# Single changes to a nanobody against a DUF968 domain-containing protein

Target, a DUF968 domain-containing protein: MHLTNLAKKPPVGFKTGKPKKNKKYLDKIRQMPCCVCQRFGENQQSPTTAHHPIHERFGTEKVADEKAIPLCEGHHQGLWDQSKIAIHKEPKLWQETYGADYSYS

Starting nanobody (VHH), numbered sequentially along the chain: QVQLQESGGGLVQAGGSLRLSCAASGIDLSIFVMAWYRQTPGKQRERIAIITPGGRTHYVDSVKGRFTISRDDAKNTMYLQMNSLIPEDTAVYYCNLHIIENDELYMFWGRGTQVTVSS

All structures were computed, and whether a change raised or lowered binding was a prediction that no experiment checked.

1. The first mutant carried Leu105Tyr in CDR3, where the leucine had packed against the target's helical residues Arg39 and Phe40. It scored far below the baseline, at this point the starting nanobody, and was dropped. No reliable bound structure emerged, so the tyrosine's contacts were unknown. A rigid ring tipped with a hydroxyl may have been too long or too polar for the space that leucine filled.

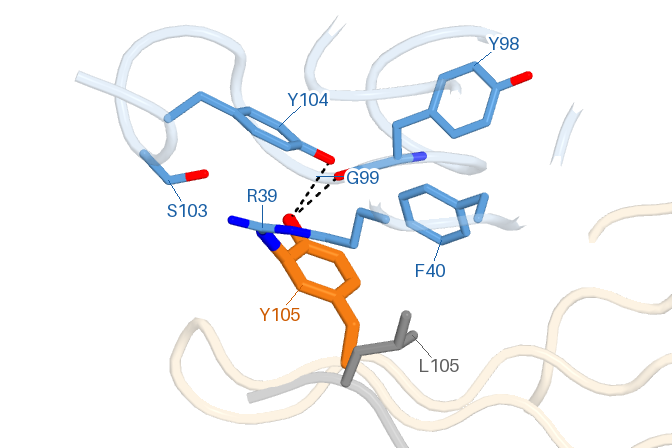
Leu105Tyr near target Arg39 and Phe40, with the old side chain in gray, the new one in orange and target residues in blue. In every panel, a dashed line is a polar contact in that particular model; some don't hold up in repeat predictions, and the text doesn't count them.

2. His58Gln changed a CDR2 residue that hydrogen-bonded to the backbone of target Lys84 and rested against both Lys84 and Ile85, in a target loop. The mutant fell far below the baseline and was set aside. It could not be placed on the target with confidence. Glutamine can also form hydrogen bonds, which suggested that histidine's flat ring and packing surface mattered more than its polarity alone.

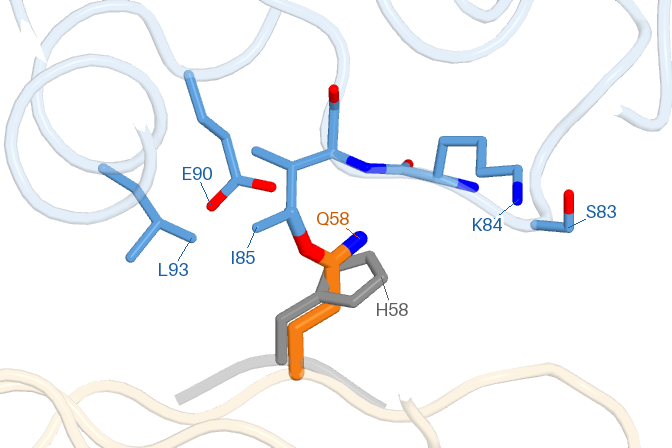
His58Gln beside target Lys84, Ile85 and Leu93.

3. Asn102Gly removed a CDR3 side chain that had no consistent contact with the target. This mutant scored above the baseline and replaced it. Gly102 only grazed target Arg39. Elsewhere, binder His58 gained packing on target Leu93 and lost it on Lys84, framework Tyr37 lost its hydrogen bond to the backbone of target Phe40, and binder Met107 eased away from that same phenylalanine. These shifts did not clearly explain the gain. Glycine tolerates backbone angles that other residues avoid, so it may have let the loop settle more comfortably.

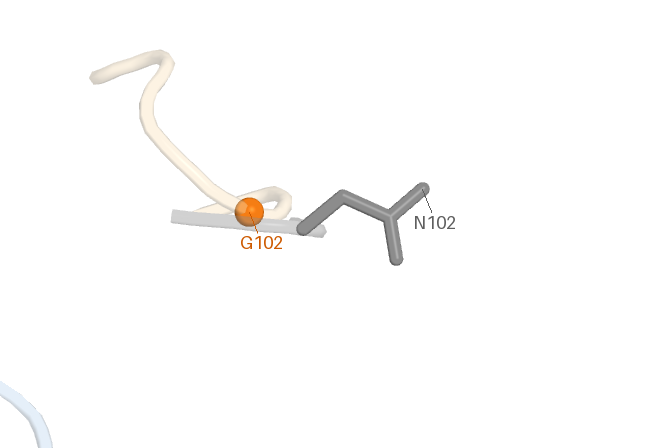
Asn102Gly, with no target residue near enough to be drawn.

4. In the Gly102 baseline, Ile100 of CDR3 lay against the target's aromatic residues Phe40 and Tyr98, and Ile100Leu exchanged it for its isomer. The mutant scored below the baseline, so isoleucine stayed. Leucine reached the same rings, and binder Val33 gained packing on target Thr97, leaving no obvious missing contact to blame. Isoleucine branches closer to the backbone, and that shape perhaps fitted the rings or steadied the loop better.

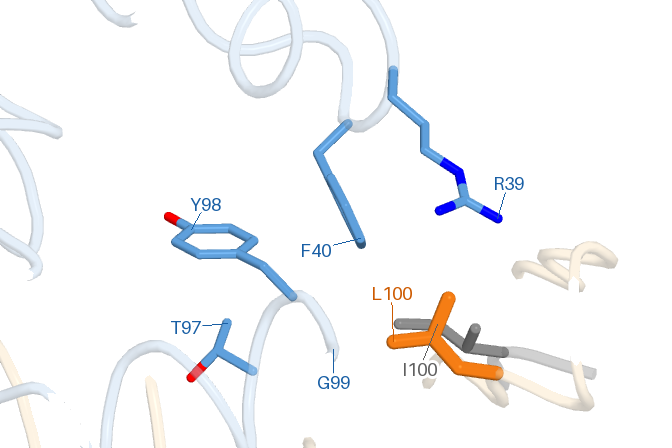
Ile100Leu next to target Phe40, Thr97 and Tyr98.

5. Asp103Asn neutralized a CDR3 residue whose backbone hydrogen-bonded to target Arg39. The mutant scored level with the baseline and was not adopted. Asn103 made the same hydrogen bond, as expected of an interaction that used the main chain. Despite the nearby arginine, the aspartate's negative charge appeared to offer no net benefit.

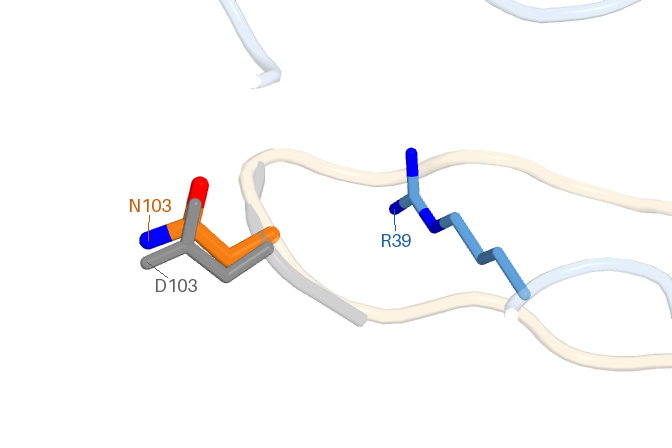
Asp103Asn beside target Arg39.

6. Thr52 in CDR2 both hydrogen-bonded to and packed against Glu96, on a target helix, and Thr52Ile replaced its hydroxyl with hydrocarbon. The result was far below the baseline, and threonine was retained. Ile52 packed against target Leu93 and Glu96 but could not make the hydrogen bond. Binder Arg56 left target Lys92 and formed a salt bridge with Glu90, while binder His58 lost its packing on target Leu93. In the framework, Tyr37 regained its bond to the backbone of target Phe40, and Arg47 packed on target Glu42. The new contacts evidently did not compensate, probably because a carboxylate had exchanged a polar partner for a greasy neighbor.

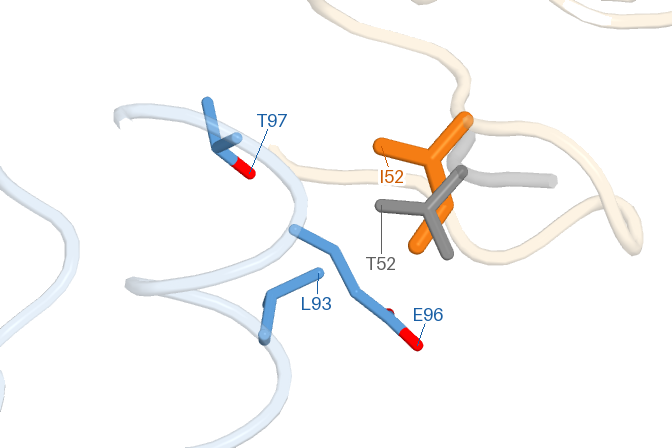
Thr52Ile among target Leu93, Glu96 and Thr97.

7. Val33Gly stripped the side chain from a CDR1 residue that only brushed target Glu96 and Thr97. It scored far below the baseline and was discarded. The predicted complex was too uncertain to interpret. Such light contact hardly accounted for so large a drop, but valine may have supported the neighboring loops or stiffened the backbone in a way that glycine could not.

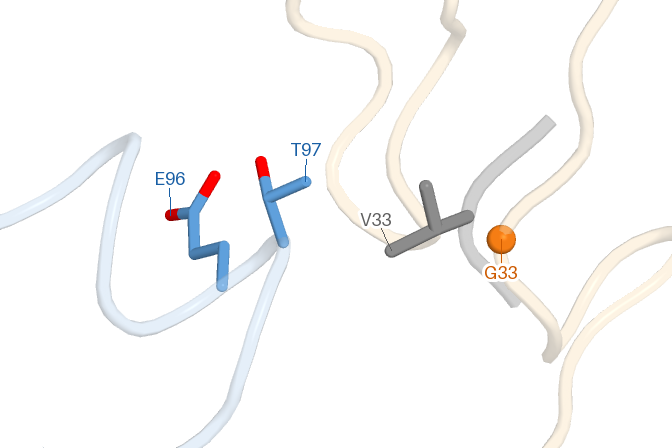
Val33Gly near target Glu96 and Thr97.

8. Glu104Gln removed the charge from a CDR3 residue at the fringe of target Arg39. The mutant scored on a par with the baseline, which kept its glutamate. Gln104 made the same marginal contact. An acid close to an arginine need not form a useful salt bridge, and this one seemed to contribute little.

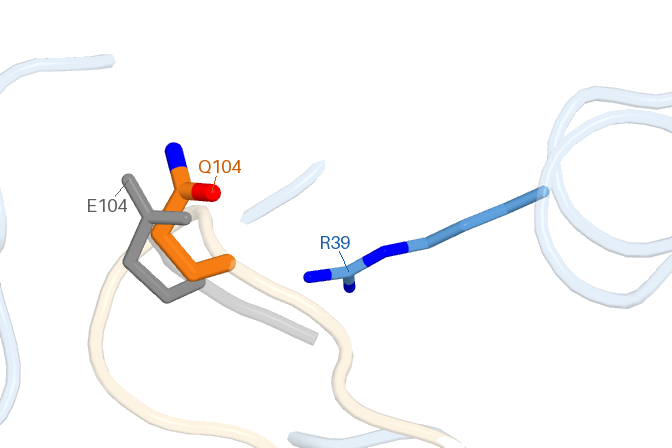
Glu104Gln near target Arg39, with the old binder superimposed on the new pose.

9. Gly54Asp added an acidic side chain in CDR2, where the glycine's backbone hydrogen-bonded to target Glu96. This mutant landed far below the baseline and went no further. No dependable binding arrangement was found. The likeliest reason was repulsion, since the change would have put a negative charge beside the very carboxylate that the loop held.

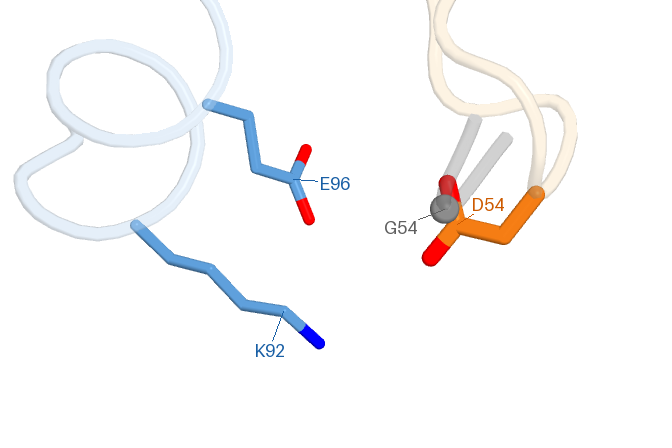
Gly54Asp near target Lys92 and Glu96.

10. His58Glu returned to the CDR2 histidine, which in the current baseline packed against target Ile85 and Leu93. The mutant scored far below the baseline and was rejected. As with glutamine, its position on the target remained unresolved. A carboxylate is costly to bury against hydrophobic side chains, and target Glu90 nearby may have added repulsion. Because neutral glutamine had also fared badly, charge was unlikely to be the whole explanation.

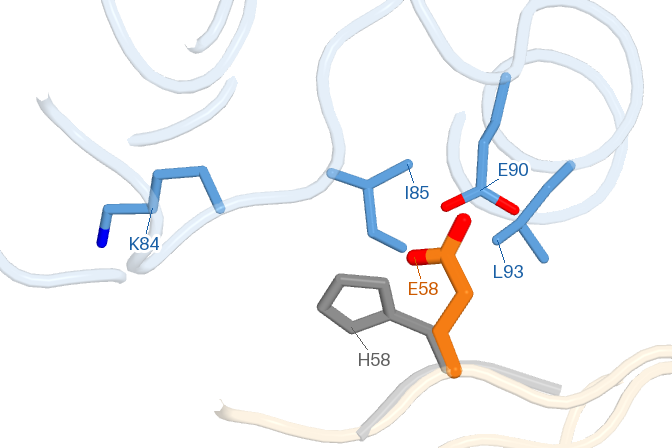
His58Glu superimposed on the earlier design's pose, near target Lys84, Ile85, Glu90 and Leu93.

11. Leu105Ile moved the branch point of the CDR3 side chain that rested on target Arg39 and Phe40. It came in below the baseline, and leucine was kept. Ile105 touched the same target residues, and binder Met107 packed more closely on target Phe40, so the contacts alone did not explain the drop. As at position 100, equal size and hydrophobicity were apparently not enough when the shape differed.

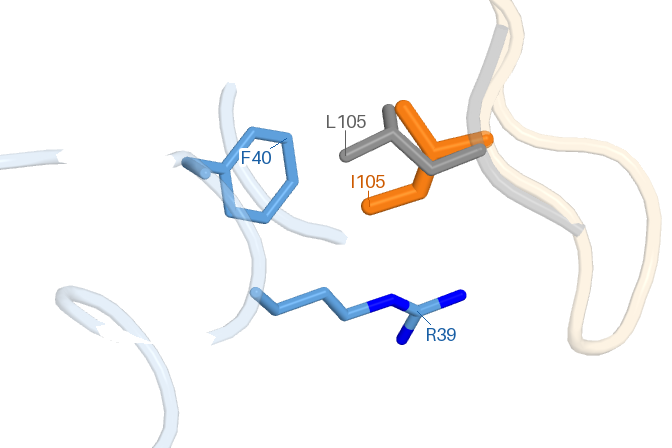
Leu105Ile against target Arg39 and Phe40.

12. Gly54Ser placed a small hydroxyl side chain at the CDR2 position whose backbone bonded to target Glu96. The mutant scored above the baseline and was carried forward, adding Ser54 to Gly102. Serine preserved the backbone hydrogen bond and made another to Glu96 through its side chain. This added bond was the probable source of the gain. Set beside the aspartate result, it suggested that the position had room for a small side chain, provided its chemistry complemented the glutamate.

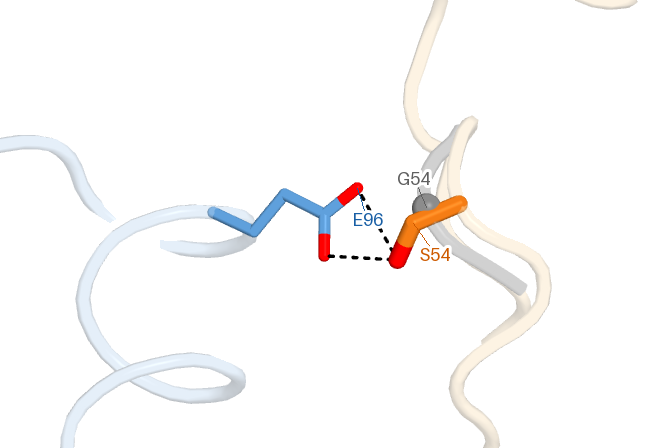
Gly54Ser beside target Glu96.

13. Met107Val shortened a CDR3 residue that made only faint contact with target Phe40 in the baseline. The mutant scored far below the baseline, so methionine remained. No trustworthy complex was obtained. Methionine's long, flexible chain had packed on Phe40 in some earlier models, and a short, branched valine might have failed to reach it or disturbed the loop. The faint contact alone did not explain the size of the loss.

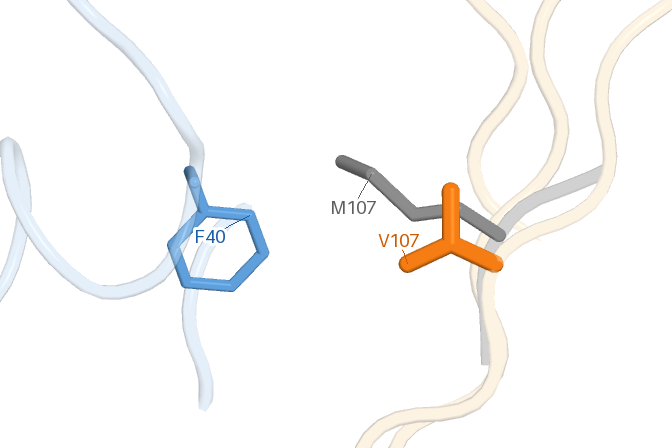
Met107Val near target Phe40.

14. His58Val put a small hydrophobic residue where the CDR2 ring spanned target Ile85 and Leu93. It scored below the baseline and was not kept. Val58 still packed on Ile85 but no longer reached Leu93. Target Glu96 lost its hydrogen bonds with binder Thr52 and the backbone of binder Ser54, and framework Arg47 lost its bond to target Tyr98. New contacts formed in the framework, with Tyr37 bonding to the backbone of target Phe40, Glu46 packing on target Asn43, and Arg47 making a backbone-to-backbone bond with target Gly41. The binder seemed to have shifted toward that stretch at the expense of CDR2. Valine's hydrophobicity may explain why the drop was milder than with glutamine or glutamate.

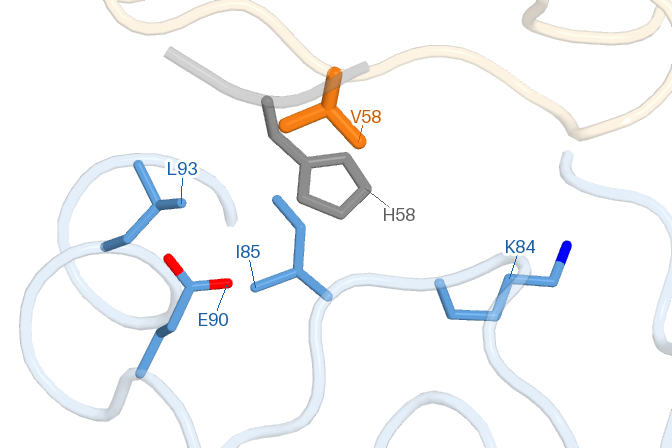
His58Val near target Ile85 and Leu93.

15. Leu105Phe introduced an aromatic ring at the CDR3 position that packed on target Arg39 and Phe40. The mutant fell below the baseline, which again kept leucine. Phe105 retained both partners. Binder Tyr37 bonded to the backbone of target Phe40, binder Arg47 packed on target Glu42, and binder Ile100 packed on target Gly99. However, the salt bridge from binder Arg56 to target Glu96 disappeared, as did the packing of binder His58 on target Leu93 and of binder His98 on target Thr97. The larger ring may have nudged the binder away from that helix, and tyrosine's extra hydroxyl could have made the same poor fit worse.

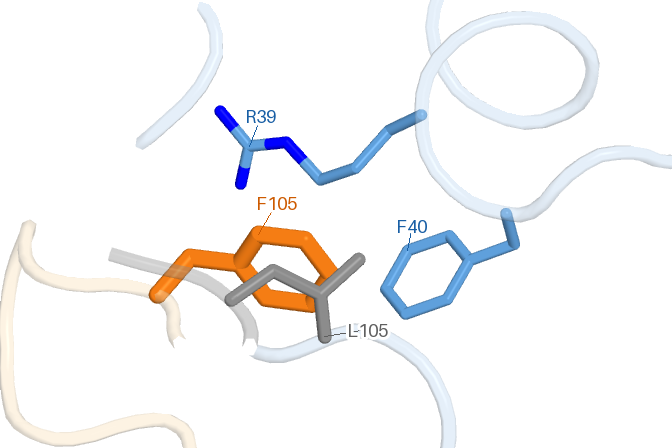
Leu105Phe against target Arg39 and Phe40.

16. Asp103Asn was tried again, now in the baseline containing Ser54, where the backbone of Asp103 still bonded to target Arg39. The mutant scored above the baseline and took its place. Asn103 kept that hydrogen bond and gained no other contact, so the structure offered no clear explanation. The same change had been neutral in mutant 5. Its effect may have depended on Ser54, or the difference may have reflected variation between predictions.

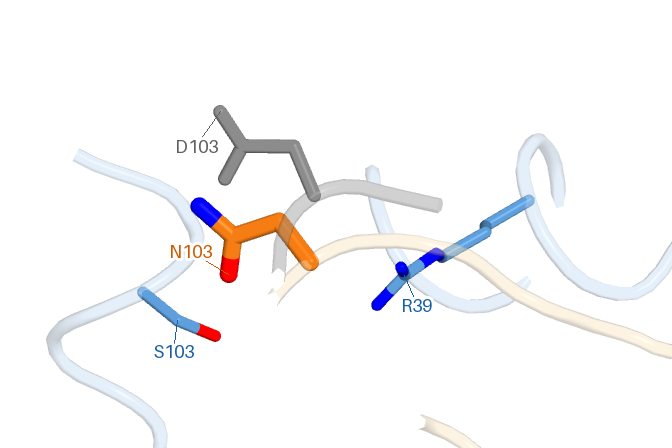
Asp103Asn near target Arg39 and Ser103.

17. Met34Leu altered a CDR1 residue with no lasting contact with the target. The mutant scored about even with the baseline, and methionine was left in place. Leu34 likewise stayed clear of the target. This position usually points into a nanobody's core, where one hydrophobic residue of similar size could plausibly stand in for another.

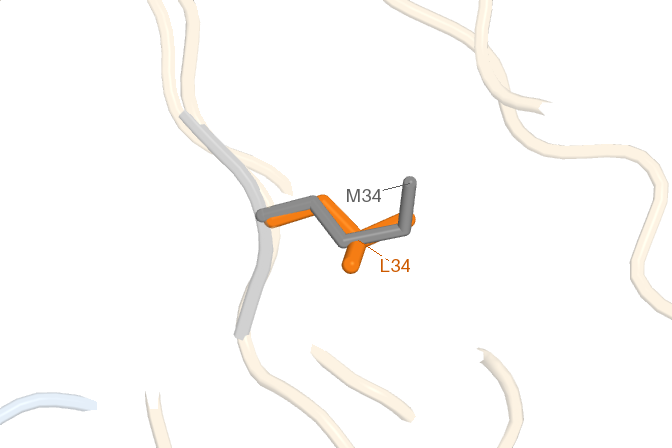
Met34Leu, with no target residue close enough to appear.

18. Thr52Arg put a long, positive side chain in place of the CDR2 threonine that bonded to and packed on target Glu96. It scored far below the baseline and was abandoned. The model gave no convincing placement on the target. Although arginine can pair with glutamate, it was probably too large for this spot and would have added positive charge near binder Arg56. Together with the isoleucine result, this pointed to a need for both small size and a hydroxyl.

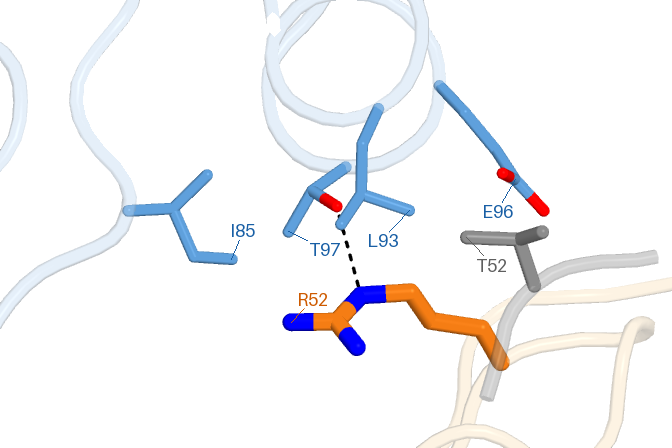
Thr52Arg among target Ile85, Leu93, Glu96 and Thr97.

The best design was mutant 16, which combined Gly54Ser, Asn102Gly and Asp103Asn. It scored far above the starting nanobody in predicted binding, although its modelled interface was only moderately certain.

Final sequence: QVQLQESGGGLVQAGGSLRLSCAASGIDLSIFVMAWYRQTPGKQRERIAIITPSGRTHYVDSVKGRFTISRDDAKNTMYLQMNSLIPEDTAVYYCNLHIIEGNELYMFWGRGTQVTVSS

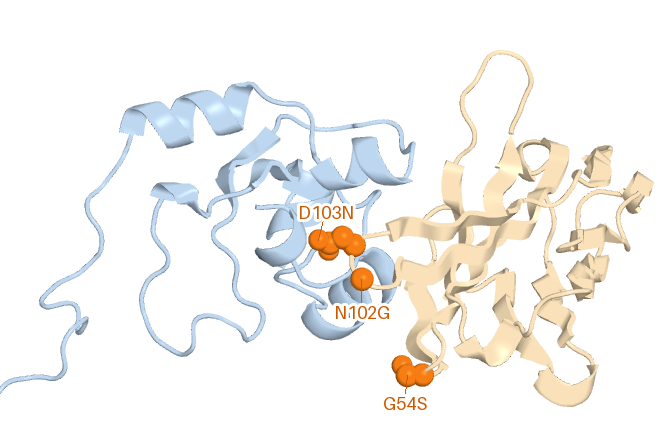
The whole final complex, with the target in pale blue, the binder in pale orange and the side chains that differ from the start as orange spheres.

The predictions favored a binder that surrounded target Glu96 with complementary groups from CDR2: small hydroxyl residues at positions 52 and 54, and a salt bridge from Arg56. Beside them, histidine at binder position 58 covered target Ile85 and Leu93 and scored above every replacement tried. An acid at 54, a greasy or bulky residue at 52, and a flexible polar residue at 58 were all strongly disfavored.

Around target Arg39, Phe40 and Tyr98, the predictions favored hydrophobic CDR3 side chains of particular shapes, namely Ile100, Leu105 and Met107. Even isomer swaps at 100 and 105 were unfavorable, as were aromatic rings at 105. The binder's Val33 and Met107 were worth preserving despite their light contacts. Glycine was preferred at 102, asparagine was at least as good as aspartate at 103, and the charge at 104 was dispensable. Binder Arg47 paired with target Glu42 and bonded to Tyr98, while binder His98 packed on target Phe40 and Thr97 and bonded to the latter's backbone, but neither these positions nor Arg56 was varied. Overall, the models favored keeping the existing packing and adding a small hydrogen-bond donor for target Glu96.